# Fitting a nanobody to a CHAP domain

The target is a CHAP domain-containing protein from Pseudomonadota, and the sequence here may be just one domain of it. The site of interest is a surface where strands, loops and short helical stretches meet, mixing hydrophobic and charged side chains.

Target: MVNVDEFADELRANAGKISQRQCATYVRKALAAGGANTDAHPAEAKNYGSLLARNGYSIVPIDEPERFIPKKGDIVVFQPAKGGNKAGHIQGYDGKNWVSDFVQTGFWPGPVYRRERPSYVVYRP

Starting nanobody: QVQLVESGGGLVQAGDSLRLSCAASGRTSSDDNIGWFRQALGKEREFVAVILGFEDLPYYTDSVKGRFTISRDNAKNTVYLQMNSLKPEDTAVYYCARAPPGGGFVSKNRKKYDYWGQGTQVTVSS

Computed backbone of the complex, before any changes:
Amino acid sequence: MVNVDEFADELRANAGKISQRQCATYVRKALAAGGANTDAHPAEAKNYGSLLARNGYSIVPIDEPERFIPKKGDIVVFQPAKGGNKAGHIQGYDGKNWVSDFVQTGFWPGPVYRRERPSYVVYRP
Amino acid sequence: QVQLVESGGGLVQAGDSLRLSCAASGRTSSDDNIGWFRQALGKEREFVAVILGFEDLPYYTDSVKGRFTISRDNAKNTVYLQMNSLKPEDTAVYYCARAPPGGGFVSKNRKKYDYWGQGTQVTVSS
Repeated sequence: MVNVDEFADELRANAGKISQRQCATYVRKALAAGGANTDAHPAEAKNYGSLLARNGYSIVPIDEPERFIPKKGDIVVFQPAKGGNKAGHIQGYDGKNWVSDFVQTGFWPGPVYRRERPSYVVYRP
Repeated sequence: QVQLVESGGGLVQAGDSLRLSCAASGRTSSDDNIGWFRQALGKEREFVAVILGFEDLPYYTDSVKGRFTISRDNAKNTVYLQMNSLKPEDTAVYYCARAPPGGGFVSKNRKKYDYWGQGTQVTVSS
């Protein structure tokens, strides 16, 4: 079972001011700090669903991100947006902000994702 | 335009298994989310399961977890619902439905699905 406080603390402590295109690495290290088994992890963020599932995360069904109330430790896995990183995106909720390799201003990691609204799945430990 | 055709329904006894198929044709995409809903006599259509397009991730309503398995064969444009340990309470018309990719994962809300099959009857006797 993942320790959400340790996950969130590690995630926030390492986040930069802007995207470095390393969201998967940063979230994975935070997962490991929380006690997740990250062996044989996928290379790309968009494929992290299976790693989360084997670490006991459950899918949280949502219809509208604007009305979604996250809990500390929630993780979102995005498929690629047109014009964005082909690896997709992954982010965790630290209790206050969505965080990846940077502290995000909202649910969408940036204007490309907000405009294109690619598929995503929310996971909860 | 998308067409969905369910098959595999029938009359079985409690404890039996059935496999439903949902064959998709028309302007389909492997990224489409395909769900199963069911409607028992006198009740509203309810969510059963969905398989998400990109990673084939399944999600199930609580009453069928561990008994039903949803899977996809993209080469055949077909989604399957394997129903094991059937109970009389599973008796219903089963519908498959498509939601396009984009936005959040396809919810349990039937209004998010834009194409529906005609349904296949599953009857589980005691």

Every structure and outcome here is a computational prediction, with no assay behind it. Residues are numbered sequentially along each chain, without an antibody numbering scheme. Each design adds mutations to the baseline, the best binder so far. We begin with the starting nanobody, which cannot be placed reliably on the target.

## 1. Positions 108 and 109

Engineered into CDR3, K to T at position 108 and N to K at position 109 are predicted to tighten binding. A defined complex emerges, with T108 hydrogen bonding to the target's D63 through both backbone and side chain, and K109 resting against that same aspartate. A hydroxyl and a positive charge are sensible neighbors for an acid, though their effects can't be separated. This becomes the baseline.

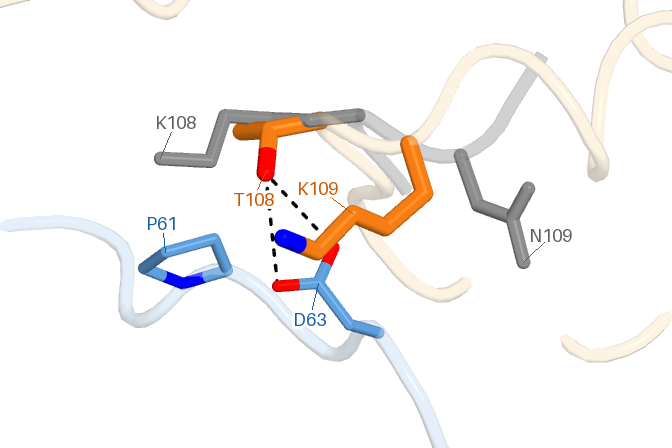
K to T at 108 and N to K at 109 beside target P61 and D63, with old side chains gray, new ones orange and target residues blue. Only one of the repeated predictions is pictured each time, with dashes for its possible hydrogen bonds; some don't hold up in repeat predictions, and the text doesn't count them.

## 2. Positions 104 and 112

The complex bearing G to N at position 104 and K to Y at position 112 is likely tighter than the baseline's. N104 keeps a backbone-to-backbone hydrogen bond with target Y120 and adds contact with S119. Y112 still bonds to the backbone of target D63, but also lies against D63 and P65. Nearby, binder S107 and T108 exchange hydrogen bonds to D63 for a bond to I62's backbone and contact with P61, respectively. The added surface may explain the gain, and both mutations carry forward.

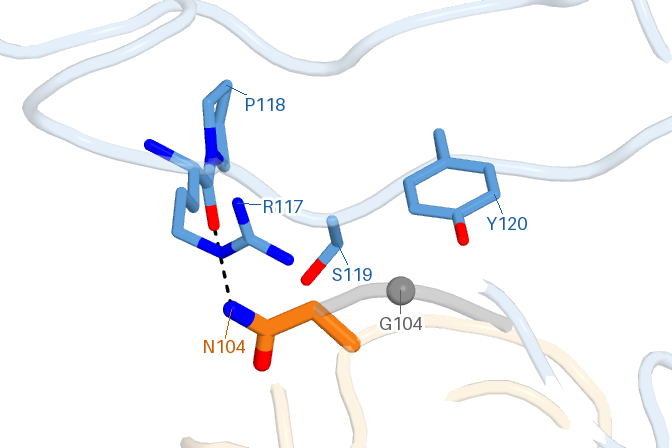
G to N at 104, with target R117, P118, S119 and Y120.

## 3. Positions 102 and 105

With G to R at position 102 and F to Y at position 105, the target is predicted to be engaged far worse. R102 only grazes target E116. Y105 meets the same target residues as the phenylalanine (I62, P65 and Y120), but binder V106 loses target V121, and S107 loses its bond to I62. An extra hydroxyl in this hydrophobic patch may shift the loop, though the arginine could contribute too. The baseline stays.

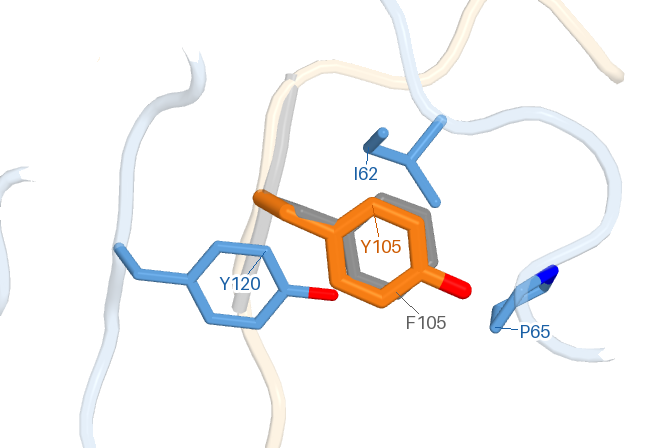
F to Y at 105, with target I62, P65 and Y120.

## 4. Positions 104 and 105

The short version for N to R at position 104 and F to L at position 105: likely much worse binding. The binder no longer has a dependable position on the target. In the baseline, N104 bonds to target Y120 and F105 lies against it. A long, charged side chain beside a smaller, nonaromatic one plausibly upsets that fit. Neither is kept.

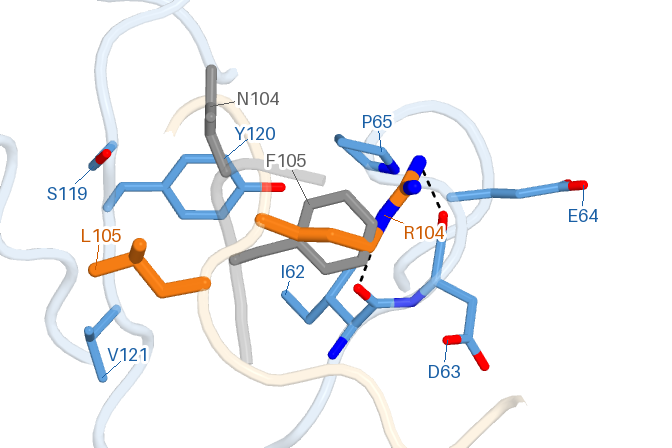
N to R at 104 and F to L at 105, with target residues including I62, P65, S119 and Y120.

## 5. Positions 55 and 112

Introduced together, E to G at position 55 and Y to K at position 112 are predicted to loosen binding sharply, leaving the complex unresolved. E55, in CDR2, only brushed target K46 and N47, while Y112 covered D63 and P65. Lysine at 112 allowed a defined complex in design 1, so losing the ring is probably not the whole story. The baseline stands.

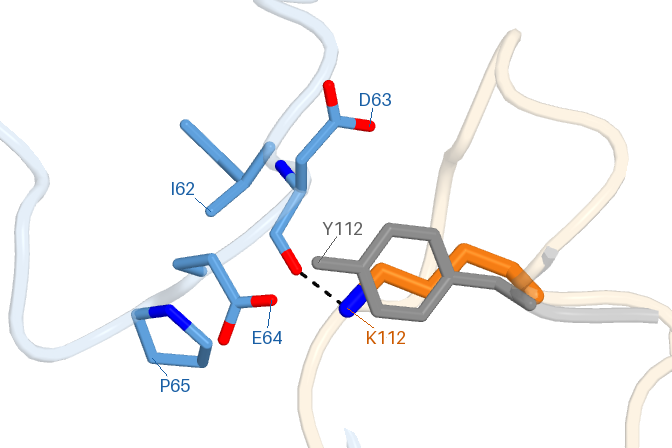
Y to K at 112, with target I62, D63, E64 and P65.

## 6. Positions 54 and 106

The complex with F to S at position 54 and V to I at position 106 is likely far looser. F54 lay against target Q79, S119 and V121, whereas serine just skims the first two. I106 retains the backbone bond to target I62 and contact with I59, but loses P61 and V121. Both positions give up hydrophobic contact, a plausible cause, and both mutations are dropped.

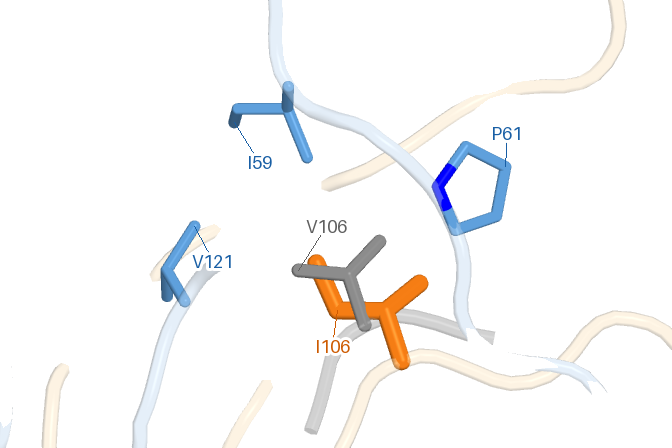
V to I at 106, with target I59, P61 and V121.

## 7. Positions 104 and 106

With N to E at position 104 and V to M at position 106, predicted engagement is far worse, and no reliable arrangement emerges. The original residues pair their backbones with target Y120 and I62, respectively. A new charge at one and a long, flexible side chain at the other may disrupt that close approach. We keep the baseline.

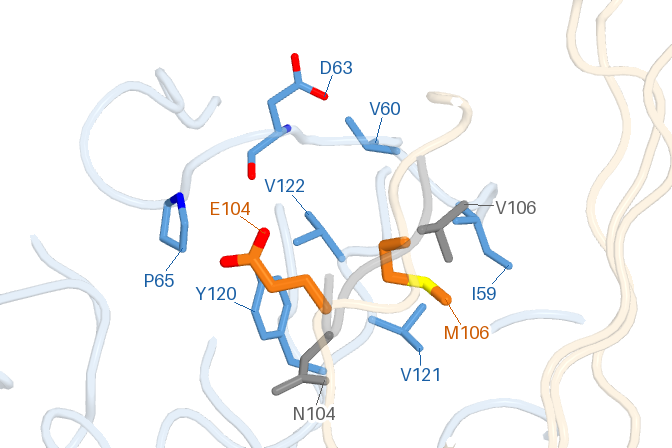
N to E at 104 and V to M at 106, with target residues including I59, D63, Y120 and V121.

## 8. Positions 52 and 105

For L to F at position 52 and F to G at position 105, the forecast is much worse binding. L52 grazed target V121, and F52 finds no lasting partner. G105 gives up the ring's contacts with target I62, P65 and Y120. The loop rearranges, with binder G102, G103 and G105 making new backbone hydrogen bonds while N104 loses its bond to Y120. The new bonds apparently cannot replace the hydrophobic anchor, and the design is set aside.

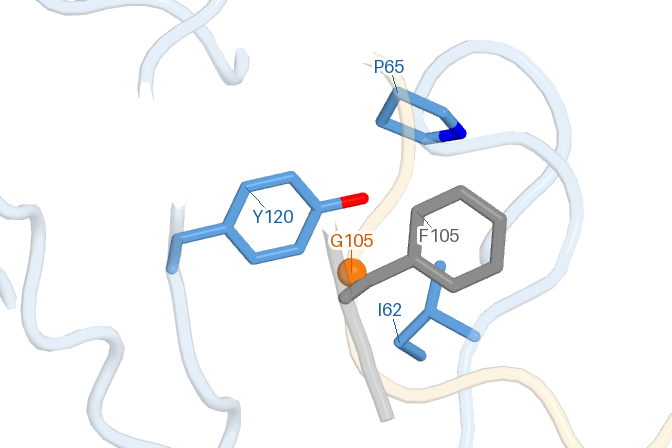
F to G at 105, with target I62, P65 and Y120.

## 9. Positions 52, 54 and 101

Built into the baseline, L to V at position 52, F to I at position 54 and P to R at position 101 are predicted to tighten binding. V52 now meets target I59, which binder L57 releases. I54 only skims target Q79, and position 101 has no steady partner before or after. Meanwhile, binder E55 gains hydrogen bonds to the backbone of target G49 and S50. Smaller side chains may let CDR2 settle against that helix. All three carry forward.

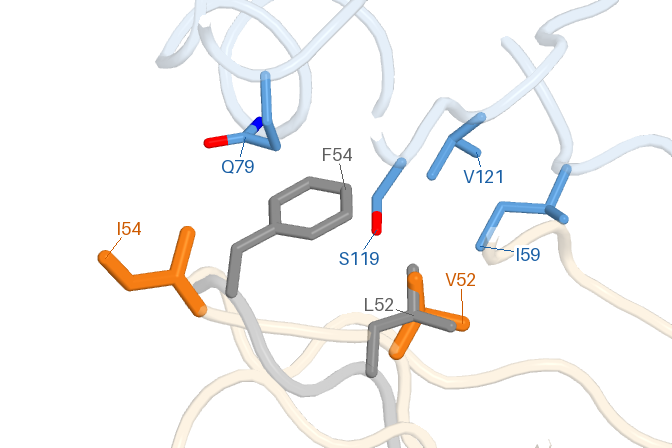
L to V at 52 and F to I at 54, with target I59, Q79, S119 and V121.

## 10. Positions 55 and 103

The complex carrying E to P at position 55 and G to V at position 103 is likely tighter. P55 gives up glutamate's hydrogen bonds and simply sits against target G49, while V103 loses glycine's backbone bond to target R117. In exchange, binder L57 moves from target Y123 to A53, and N104 gains a bond to P118's backbone and contact with Y120. Proline and valine both restrict backbone motion, so stiffer loops may offset the lost bonds. This is the new baseline.

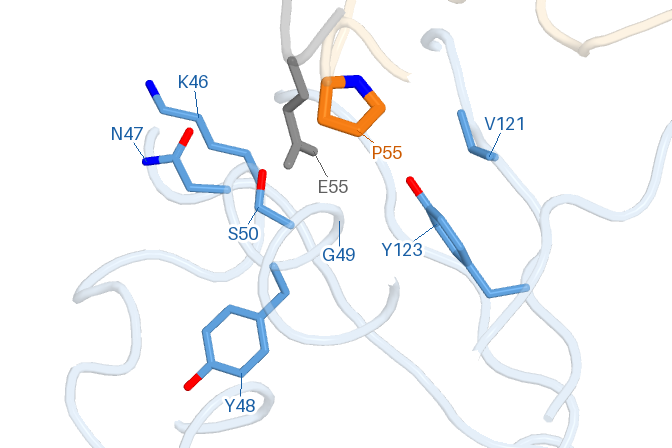
E to P at 55, with target residues including N47, G49 and S50.

## 11. Positions 57, 58 and 109

With L to W at position 57, P to G at position 58 and K to S at position 109, the target is likely engaged far worse. W57 reaches beyond target A53 to I59 and Y123, but binder V52 loses I59. G58 drops proline's slight contact with I59, and S109 hardly reaches target D63. Crowding, a floppier CDR2 and the missing positive charge could each contribute. None is retained.

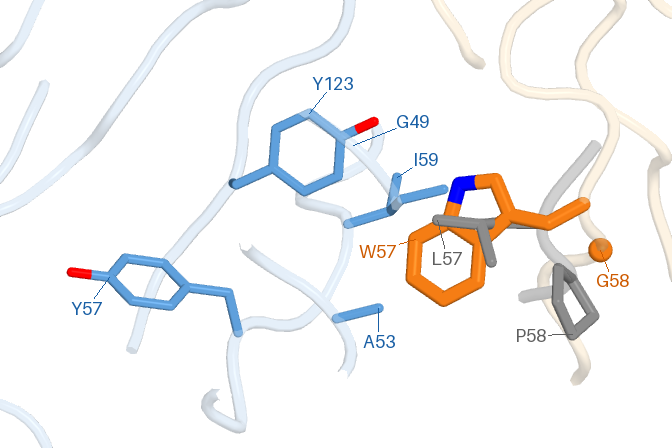
L to W at 57 and P to G at 58, with target residues including A53, I59 and Y123.

## 12. Positions 54 and 105

In brief, I to Y at position 54 and F to V at position 105 likely mean much worse binding. Y54 trades target Q79 for contact and a hydrogen bond with N47. V105, however, loses target I62 and P65 and only brushes Y120. Valine seems too short to span the patch, and added CDR2 contacts do not appear to compensate. The baseline holds.

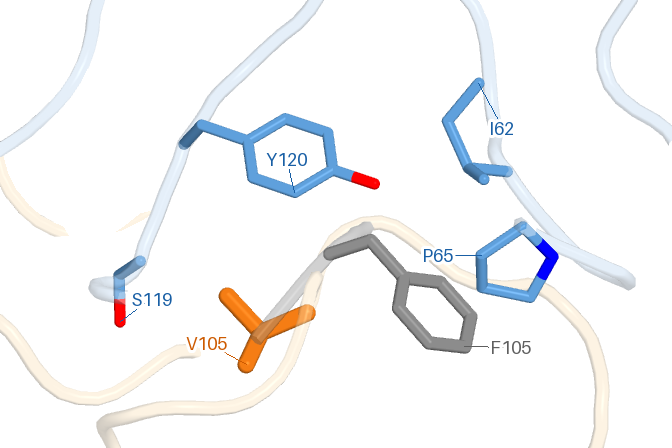
F to V at 105, with target I62, P65, S119 and Y120.

## 13. Positions 104 and 109

Added to the baseline, N to G at position 104 and K to S at position 109 are predicted to loosen binding. Glycine keeps the backbone bond to target Y120, but loses asparagine's close contact with that residue and its bonds to the backbone of R117 and P118. S109 again falls short of target D63. Either loss could account for the result, and neither mutation stays.

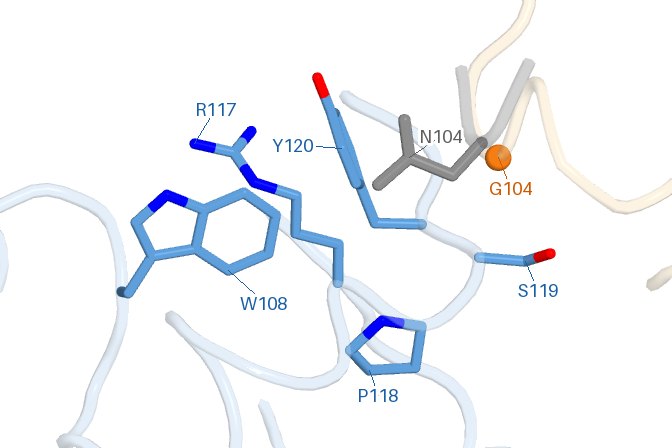
N to G at 104, with target residues including R117, P118 and Y120.

## 14. Positions 105 and 108

The complex bearing F to Y at position 105 and T to L at position 108 is likely looser. Y105 keeps target I62, P65 and Y120 and even adds a hydrogen bond to D63's backbone. L108 touches target P61, as threonine did, while binder N104 shifts its side-chain packing from Y120 toward P118 and S119. These contacts don't clearly explain the decline. The baseline is unchanged.

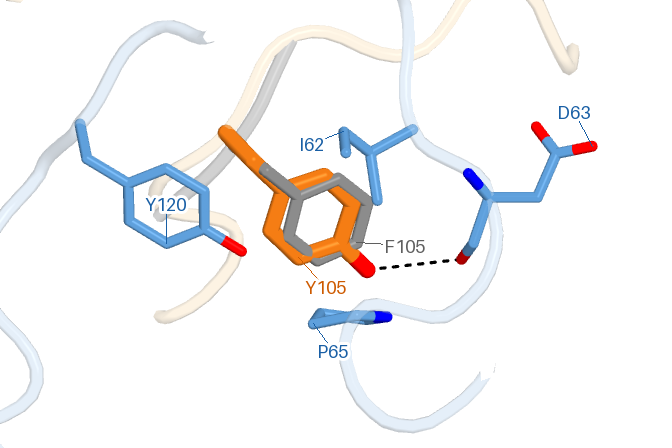
F to Y at 105, with target I62, D63, P65 and Y120.

## 15. Positions 105 and 106

With F to Y at position 105 and V to G at position 106, modelled engagement is far worse, and the binder's placement becomes uncertain. Tyrosine at 105 allowed a defined complex in designs 3 and 14, so suspicion falls on glycine. It removes the side chain that met target I59 and V121 and may loosen the backbone that paired with I62. Both are discarded.

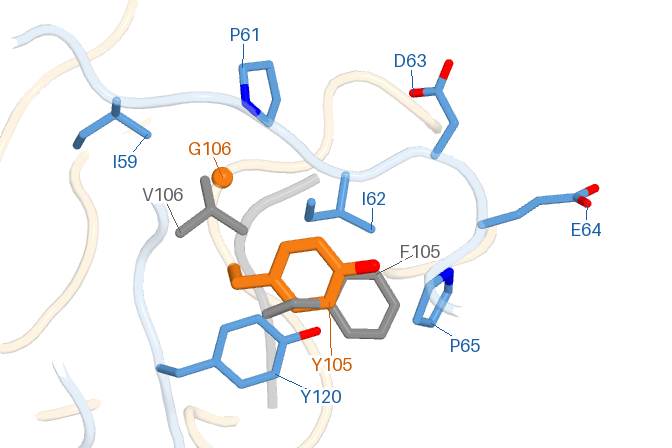
F to Y at 105 and V to G at 106, laid onto the earlier design's pose, with target residues including I59, I62, P65 and Y120.

## 16. Positions 106 and 111

The short version for V to I at position 106 and K to M at position 111: likely worse binding. I106 preserves valine's contacts with target I59, I62 and V121. Uncharged M111 loses lysine's salt bridge to target E64, and binder Y112 no longer lies against D63. The lost charge pair is the more visible explanation, although isoleucine also featured in the decline in design 6. The baseline remains.

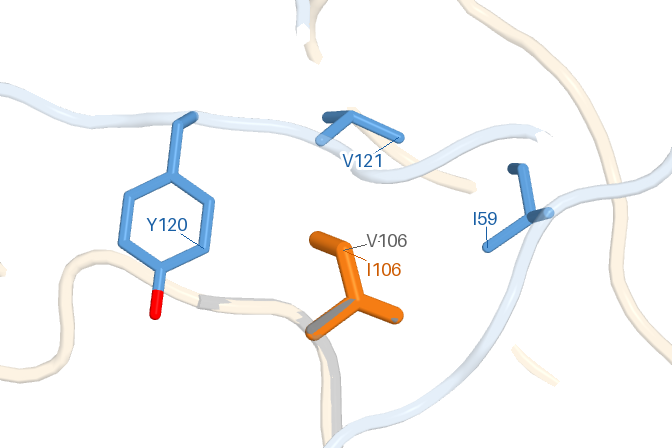
V to I at 106, with target I59, Y120 and V121.

## 17. Positions 54 and 55

Engineered into the baseline, I to F at position 54 and P to E at position 55 are predicted to preserve binding. Both restore starting residues. F54 adds target S119 to the Q79 contact, while E55 swaps proline's seat on G49 for glancing contacts around it. Binder V52 loses target I59, and L57 moves from A53 to Y123. These trades appear to cancel, so the baseline is kept.

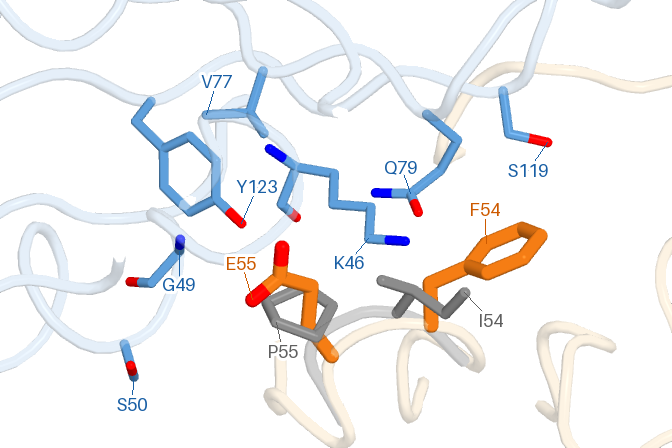
I to F at 54 and P to E at 55, with target residues including G49, S50, Q79 and S119.

## 18. Positions 99 and 102

The complex with A to L at position 99 and G to R at position 102 is likely tighter. Neither CDR3 position steadily touches the target before or after, and binder N104 loses its bond to target P118, so the contacts don't explain the gain. An effect on loop shape is possible. R102 is evidently tolerated here, which points tentatively to Y105 as the trouble in design 3. Both mutations are kept.

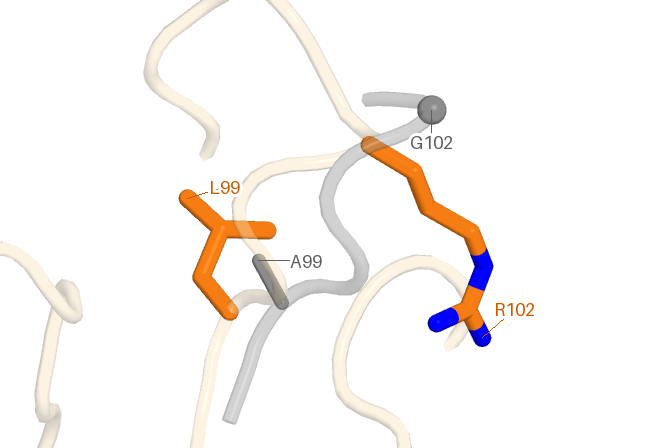
A to L at 99 and G to R at 102, with no target residue close enough to draw.

## What this target wants

Design 18 is the best overall, combining the mutations from designs 1, 2, 9, 10 and 18. Its interface is modelled with confidence, and its predicted binding is far better than the starting nanobody's.

Final nanobody: QVQLVESGGGLVQAGDSLRLSCAASGRTSSDDNIGWFRQALGKEREFVAVIVGIPDLPYYTDSVKGRFTISRDNAKNTVYLQMNSLKPEDTAVYYCARLPRRVNFVSTKRKYYDYWGQGTQVTVSS

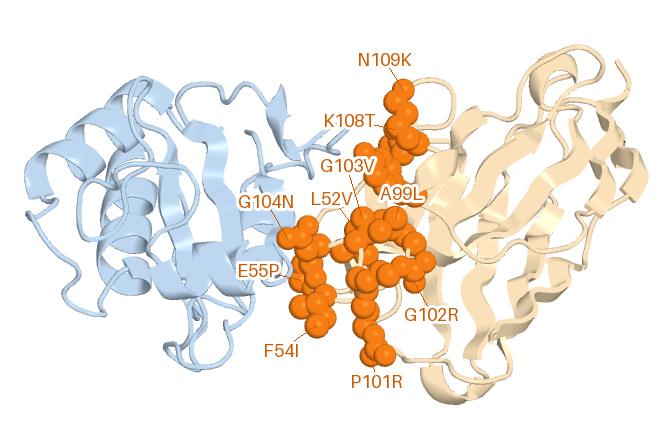
The whole final complex, with the target pale blue, the binder pale orange and side chains that differ from the start as orange spheres.

The predictions favor an interface centered on CDR3. At binder position 104 they prefer a small, neutral polar side chain, with asparagine bonding to target R117's backbone while the main chain pairs with Y120. Position 105 favors phenylalanine, spanning target I62, P65 and Y120. Position 106 favors compact, hydrophobic valine, meeting target I59 and V121 and pairing its backbone with I62.

Along the target's acidic loop, the preferred binder residues are small hydroxyl-bearing S107 and T108 beside I62 and P61, positive K109 in a salt bridge with D63, and aromatic Y112 bonding to D63's backbone. Binder K111, which paired with target E64 in an earlier baseline, also looks worth keeping.

In CDR2, modest hydrophobic side chains do well, with V52 against target I59 and P55 and L57 against the helix at G49 and A53. Binder Y59 covers target I59 and P61. Positions 54 and 55 allow some variation.

The predictions argue against replacing F105 or V106, putting a charge at 104, or removing the lysines at 109 and 111. Because mutations always arrived in groups, these are patterns across designs rather than isolated effects.